Designing a minibinder against an Enterococcus faecium UTRA domain

The target is a UTRA domain-containing protein from Enterococcus faecium.

Target sequence: LTPTSIVLERKIIPATEGMAKKLDIAQGDDVLYIQRKRMADNIPIMLENNYFSYERYSFLMEEELTDSLYEVLKVQGTLAINPGETALEIVTADDQIAKIMEVAVGTPFFFMDTLINDQNNIPIHVGNQYYLGEVYRFYL

Starting minibinder, the first baseline: LINYENAEVNPLIINYGDSRVEIVMIFDLDTKEKTLLVRILNLKTGKYEKTQITEKVILSLRKGKLIVEFSDGSEFIIER

Modelled complex:
Amino acid sequence: LTPTSIVLERKIIPATEGMAKKLDIAQGDDVLYIQRKRMADNIPIMLENNYFSYERYSFLMEEELTDSLYEVLKVQGTLAINPGETALEIVTADDQIAKIMEVAVGTPFFFMDTLINDQNNIPIHVGNQYYLGEVYRFYL
Amino acid sequence: LINYENAEVNPLIINYGDSRVEIVMIFDLDTKEKTLLVRILNLKTGKYEKTQITEKVILSLRKGKLIVEFSDGSEFIIER
């Protein structure tokens, strides 16, 4: 099984206070927002929203991002090996998520909220992921 | 038996159907062992229907059911 990703959004937004604290940047600084949908055998299985310091990670604007994001980071010298705080919930698809993930409204997803740091414990990104409930199991 | 004062972690709270699943990781600083305290609250009655200390939990969603599987192989099943 070789999952692939489709980039749905890639844009620059200003850092909120929360983003700035987590990313160790100033409120209002440029944040690169990347939304990707992961496909397995043409079925959407995961939706991810990632927020990066644009100053540090602007090279991601030029990448195709259809493969592993972390391999792209590795080629540029960034190792995503130090996780920060992580939260896990169950949510149900609203109209927007249902459309993107091609499921019925109300379909359950595991929702994960994450912070990932590099090999020097410097933040790479914060974000969240929607994992299709029928496909994923979480081991705690 | 377990030192809760040293085990404060962000609790995992999952609401599904008429139930709330509460999972707290308890790390015993003396033994260095991790355990999970799992409690399942019935939101209609206000009573806890399950309280279990377990070494692992597996969460899955199948046919509209949230399945909470414990280390001893037992399951608690929550309907939507």

Every structure and outcome here is a computed prediction, unconfirmed by experiment.

Q: Binder Lys63 sits in a loop and hydrogen bonds through its backbone to target Glu134. What does the substitution K63P do?

A: The variant scores below the baseline and cannot be placed reliably on the target. Proline has no backbone NH and restricts the shape of a loop, so it may disturb the geometry that this hydrogen bond needs.

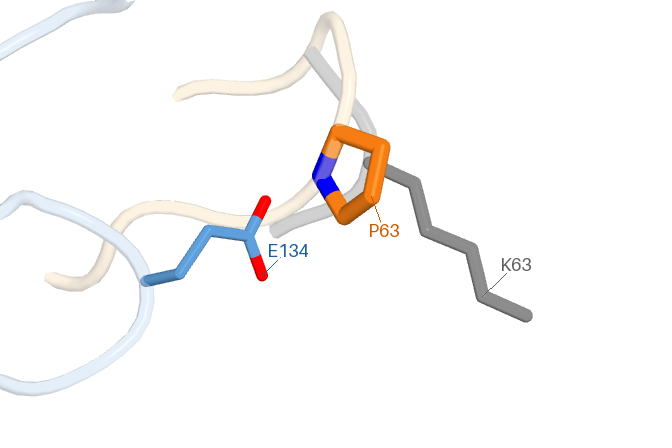
K63P near target Glu134, laid onto the baseline pose, with the old side chain gray, the new one orange and the target blue. These views use one predicted model apiece and draw its polar contacts as dashes; a bond that most other predictions lack is treated as absent in the text.

Q: On binder strand 4, Lys34 grazes target Leu140 and Leu36 rests against it. How do K34F and L36V fare together?

A: The pair scores below the baseline, and its binding mode is uncertain. The shorter valine may fall short of Leu140, or the bulky phenylalanine may fit poorly, but this variant cannot separate the two.

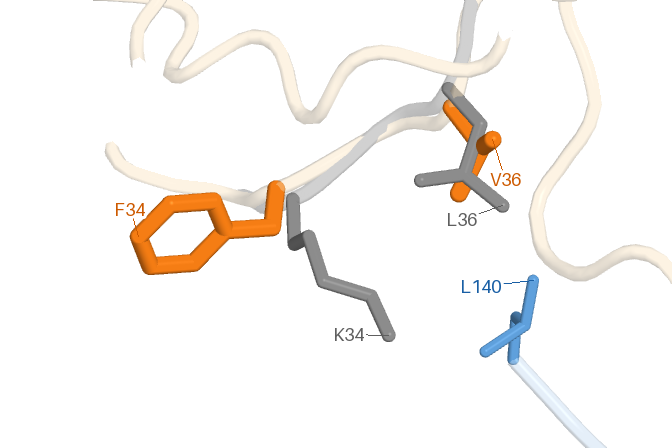
K34F and L36V near target Leu140, laid onto the baseline pose.

Q: What if only binder Lys34, with its glancing contact to target Leu140, changes through K34N?

A: This scores about level with the baseline and is not kept. Asn34 makes no lasting contact with the target, which suggests that the lysine contributes little.

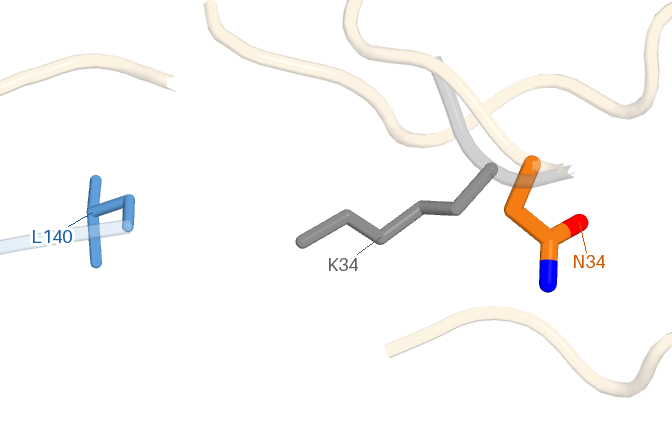
K34N beside target Leu140.

Q: Ile14, on binder strand 2, lies against target Ile90. What happens with I14Y?

A: It scores below the baseline, with no dependable placement on the target. Tyrosine is larger than isoleucine and ends in a polar hydroxyl, so it probably suits this close hydrophobic contact less well.

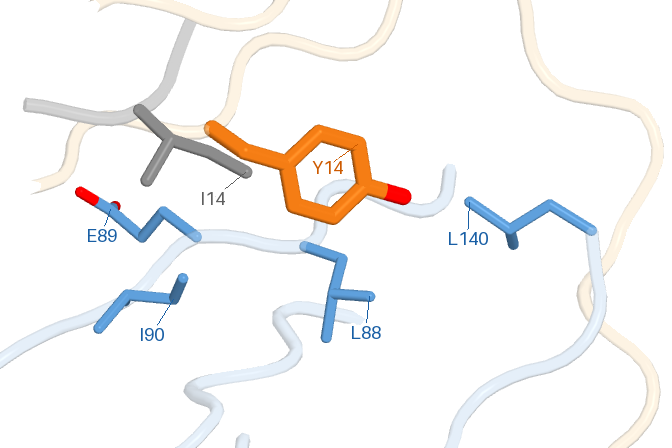
I14Y with target Leu88, Glu89, Ile90 and Leu140.

Q: On binder strand 6, Ile58 touches target Arg137 and Tyr139. Its neighbour Leu59 touches target Phe110 and Leu140 and shares a backbone hydrogen bond with Phe138. What comes of I58E with L59K?

A: Together they score below the baseline, and no clear complex emerges. Glutamate could in principle pair with Arg137, but two charges replacing two hydrophobic side chains probably sacrifice packing and are costly to bury. Either substitution, or both, could be responsible.

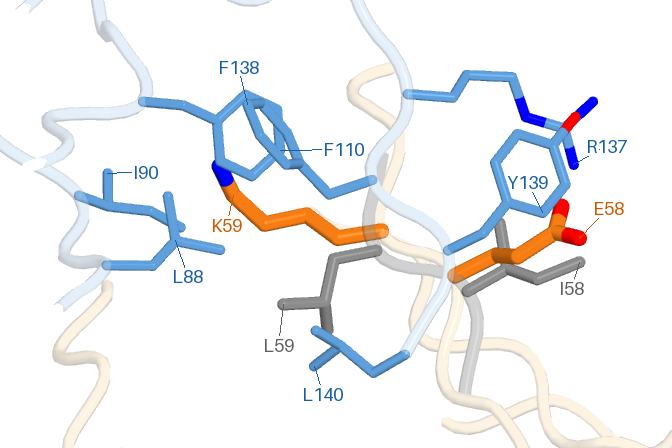
I58E and L59K laid onto the baseline pose, with target residues including Phe110, Arg137, Phe138, Tyr139 and Leu140.

Q: Leu66, on binder strand 7, also meets target Ile90. How does L66M compare?

A: The methionine variant scores below the baseline, and its position on the target is unresolved. Methionine is still hydrophobic, but its flexible, unbranched chain may offer Ile90 a less well defined surface.

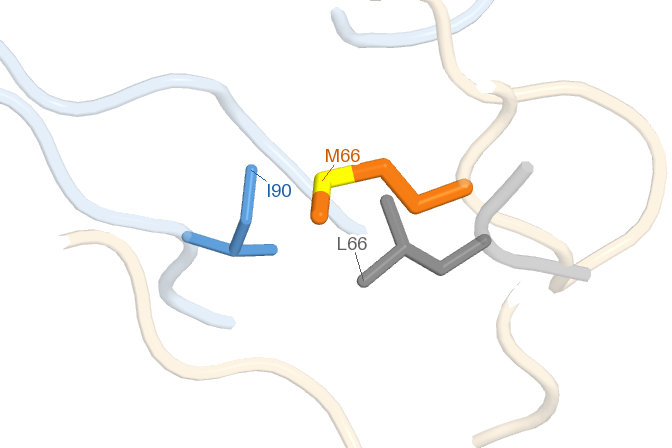
L66M beside target Ile90.

Q: Binder Leu36 leans on Leu140, the last residue of the target chain. What is the effect of L36Y?

A: It scores above the baseline and is carried forward. Tyr36 still meets Leu140, and the binder shifts on the target. Binder Leu1 now touches target Arg137, and binder Ile2 touches target Ile45 and forms a backbone hydrogen bond with Val135, while binder Leu59 loses contact with Leu140. The larger ring may favor a position that lets the binder's N-terminus join the interface.

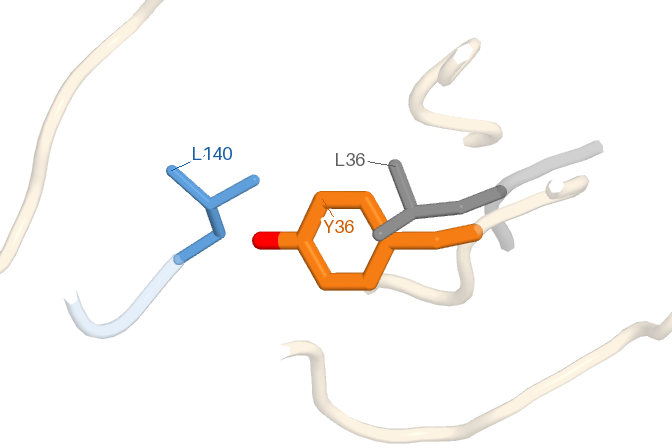
L36Y beside target Leu140.

Q: The binder's C-terminal Arg80 only brushes target Thr92. What does R80P change?

A: The variant scores about the same as the baseline and is set aside. Pro80 has no persistent target contact, and binder Leu1 loses its contact with target Arg137. Neither interaction appears to matter much.

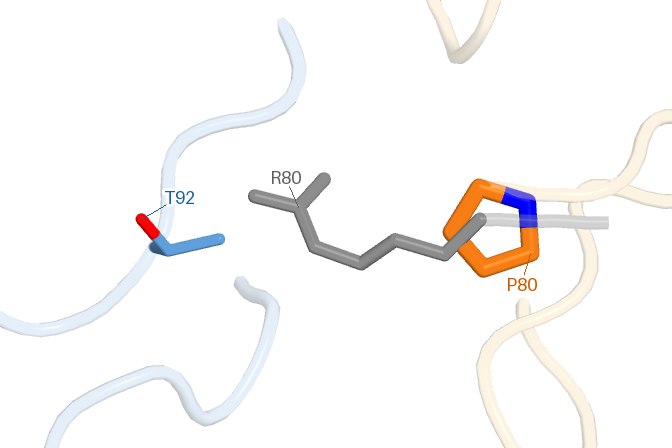
R80P near target Thr92.

Q: Leu61, on binder strand 6, nestles among target Ile90, Phe110 and Gly133. How does L61R fare?

A: It scores far below the baseline and yields no trustworthy pose. The likely reason is that arginine brings a long, charged side chain into a hydrophobic patch with little to compensate its charge.

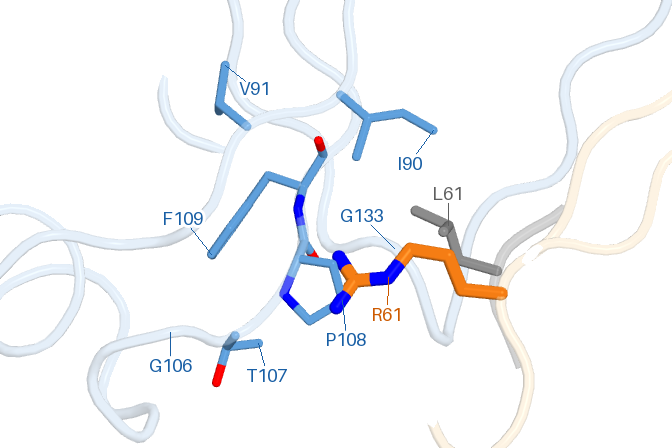
L61R laid onto the baseline pose, with target residues including Ile90, Pro108, Phe109 and Gly133.

Q: And what of L61A, which puts a small nonpolar residue where binder Leu61 meets target Ile90, Phe110 and Gly133?

A: Alanine also scores far below the baseline, again without a reliable placement. Avoiding charge is evidently not enough. Taken together, the two variants suggest that this site needs a hydrophobic side chain large enough to fill it.

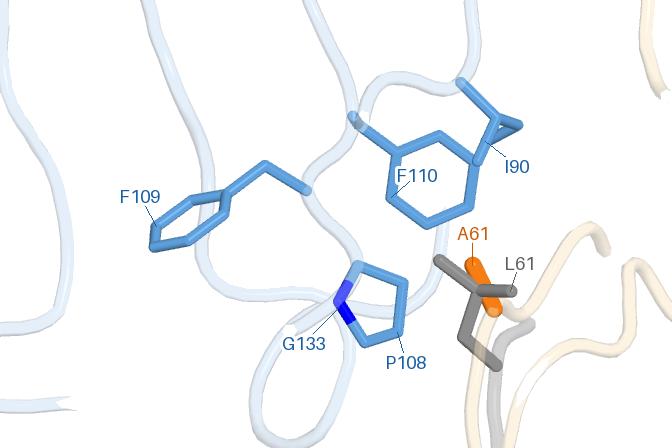
L61A with target Ile90, Pro108, Phe109, Phe110 and Gly133.

Q: Val21, on binder strand 3, has no regular contact with the target. What follows from V21L?

A: This variant scores far above the baseline and replaces it, so L36Y and V21L both go forward. Leu21 has no consistent target contact either, but binder Ala7 gains a backbone hydrogen bond with target Tyr139, and binder Val9 now meets target Leu88. The effect seems indirect: leucine may adjust the binder's own packing so that its N-terminal segment lies better along the target.

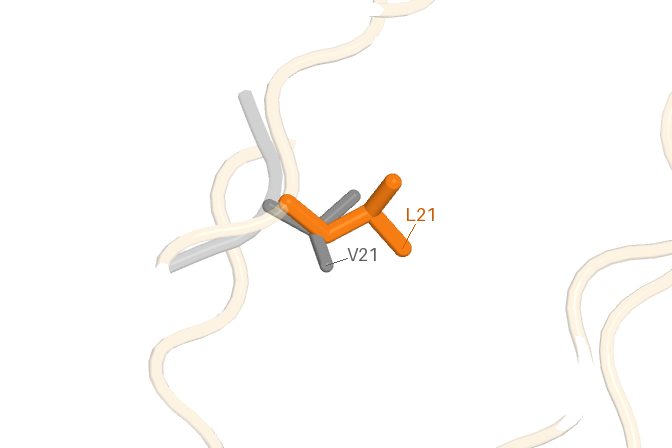
V21L, with no target residue near enough to be drawn.

Q: In this baseline, Leu12 on binder strand 2 sits against target Leu140. What does L12Q do?

A: Glutamine scores far below the baseline. Gln12 hydrogen bonds to the backbone of target Leu88, but the packing against Leu140 is gone. Binder Tyr4 and Asn6 also lose their backbone hydrogen bonds with target Tyr139, and binder Leu1 leaves target Val135. One new polar bond apparently cannot replace a hydrophobic contact that may help hold the N-terminal segment in place.

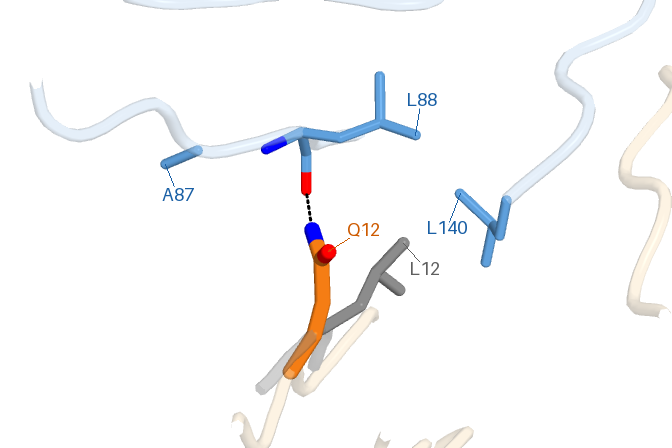
L12Q with target Ala87, Leu88 and Leu140.

Q: Binder Ile23, on strand 3, touches target Leu140, and binder Leu66 touches target Ile90. How do I23V and L66F do as a pair?

A: They score above the baseline, and both are kept. Val23 and Phe66 retain the same partners, so the contacts do not explain the gain, and neither substitution can be credited alone. A rigid ring might cover Ile90 better than the flexible methionine tried earlier, or the smaller valine might ease crowding near Leu140.

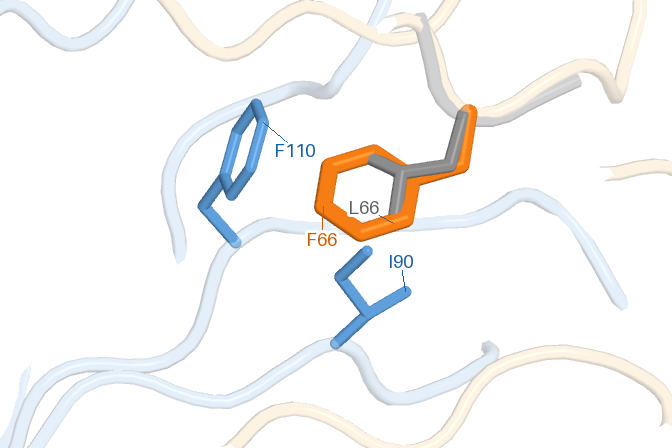
L66F with target Ile90 and Phe110.

Q: Glu33, on binder strand 4, has no stable partner on the target. What happens when E33K reverses its charge?

A: The result scores on a par with the baseline, which keeps Glu33. Lys33 likewise finds no lasting partner, so the sign of the charge here seems unimportant.

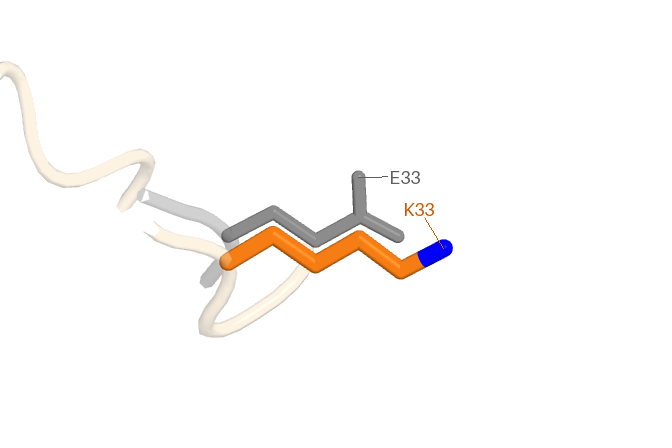
E33K, with no target residue close enough to appear.

Q: With Val23 and Phe66 in place, binder Leu12 contacts both Leu88 and Leu140 of the target. How does L12Q fare in this setting?

A: Once more it scores far below the baseline. This time Gln12 holds no steady contact at all. Binder Asn6 and Ala7 lose their backbone hydrogen bonds with target Tyr139, and binder Val9 leaves target Thr86, although binder Leu59 regains contact with Leu140. Similar losses in two settings support the idea that Leu12 helps secure the segment preceding it.

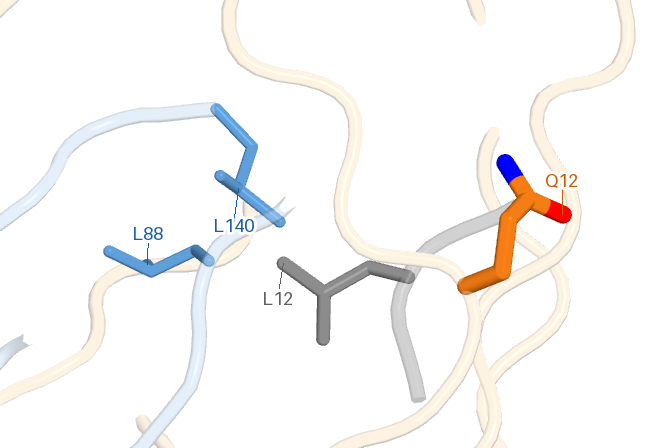
L12Q with target Leu88 and Leu140.

Q: In the binder loop before strand 2, Val9 lies against target Thr86 and Ala87, while Pro11 has no regular target contact. What do V9I and P11D do together?

A: The variant scores below the baseline and is dropped. Ile9 meets target Leu88 instead, Asp11 finds no steady partner, and binder Ala7 loses its backbone hydrogen bond with target Tyr139. The larger isoleucine may displace the loop, or removing proline may loosen it, and the two effects cannot be told apart here.

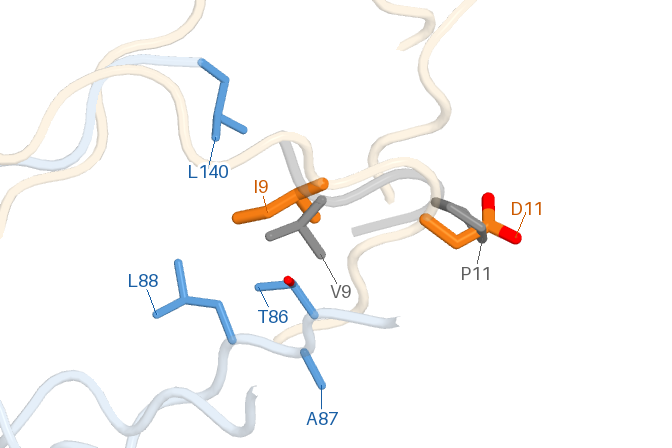
V9I and P11D with target Thr86, Ala87, Leu88 and Leu140.

The best design overall carries V21L, I23V, L36Y and L66F. It scores far above the starting minibinder, and its interface is predicted with confidence.

Final sequence: LINYENAEVNPLIINYGDSRLEVVMIFDLDTKEKTYLVRILNLKTGKYEKTQITEKVILSLRKGKFIVEFSDGSEFIIER

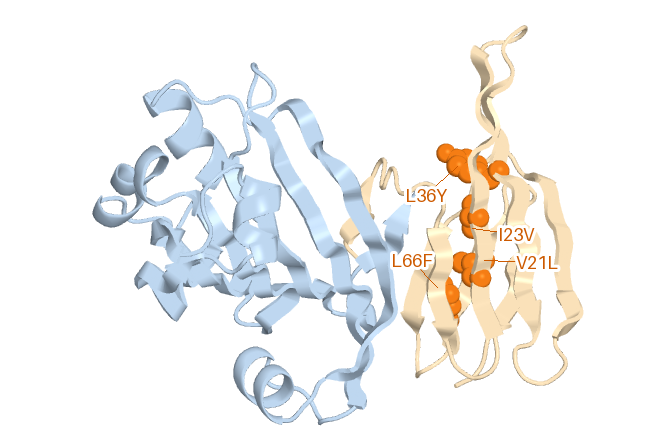
The whole final complex, with the target pale blue, the binder pale orange and the side chains that differ from the start as orange spheres.

The predictions favor a binder that covers the target's hydrophobic surface at Leu88, Ile90, Phe110 and Leu140. The clearest preferences are for leucine at binder positions 61 and 12, the first among target Ile90, Pro108, Phe110 and Gly133, and the second against Leu88 and Leu140. Binder position 14 favors isoleucine over tyrosine, whereas position 36 favors tyrosine, which in the final model both touches target Leu140 and hydrogen bonds to its backbone. Binder Val23 and Phe66 are favored as a pair, and Leu21 helps without a direct contact.

The favored design also runs backbone hydrogen bonds along the target's C-terminal stretch. Binder Ile2, Tyr4, Asn6 and Ala7 between them bond to target Val135, Arg137 and Tyr139, while binder Leu59 and Val57 bond to target Phe138 and Leu140. Binder Ile58 lies against target Arg137 and Tyr139, and binder Glu69 forms a salt bridge with Arg137, though no variant tests its value.

The predictions argue against a charged or very small residue at binder position 61, glutamine at 12, methionine at 66 and proline at 63. They also disfavor the pairs I58E with L59K, K34F with L36V, and V9I with P11D. The single substitutions tried at the peripheral positions 33, 34 and 80 make little difference.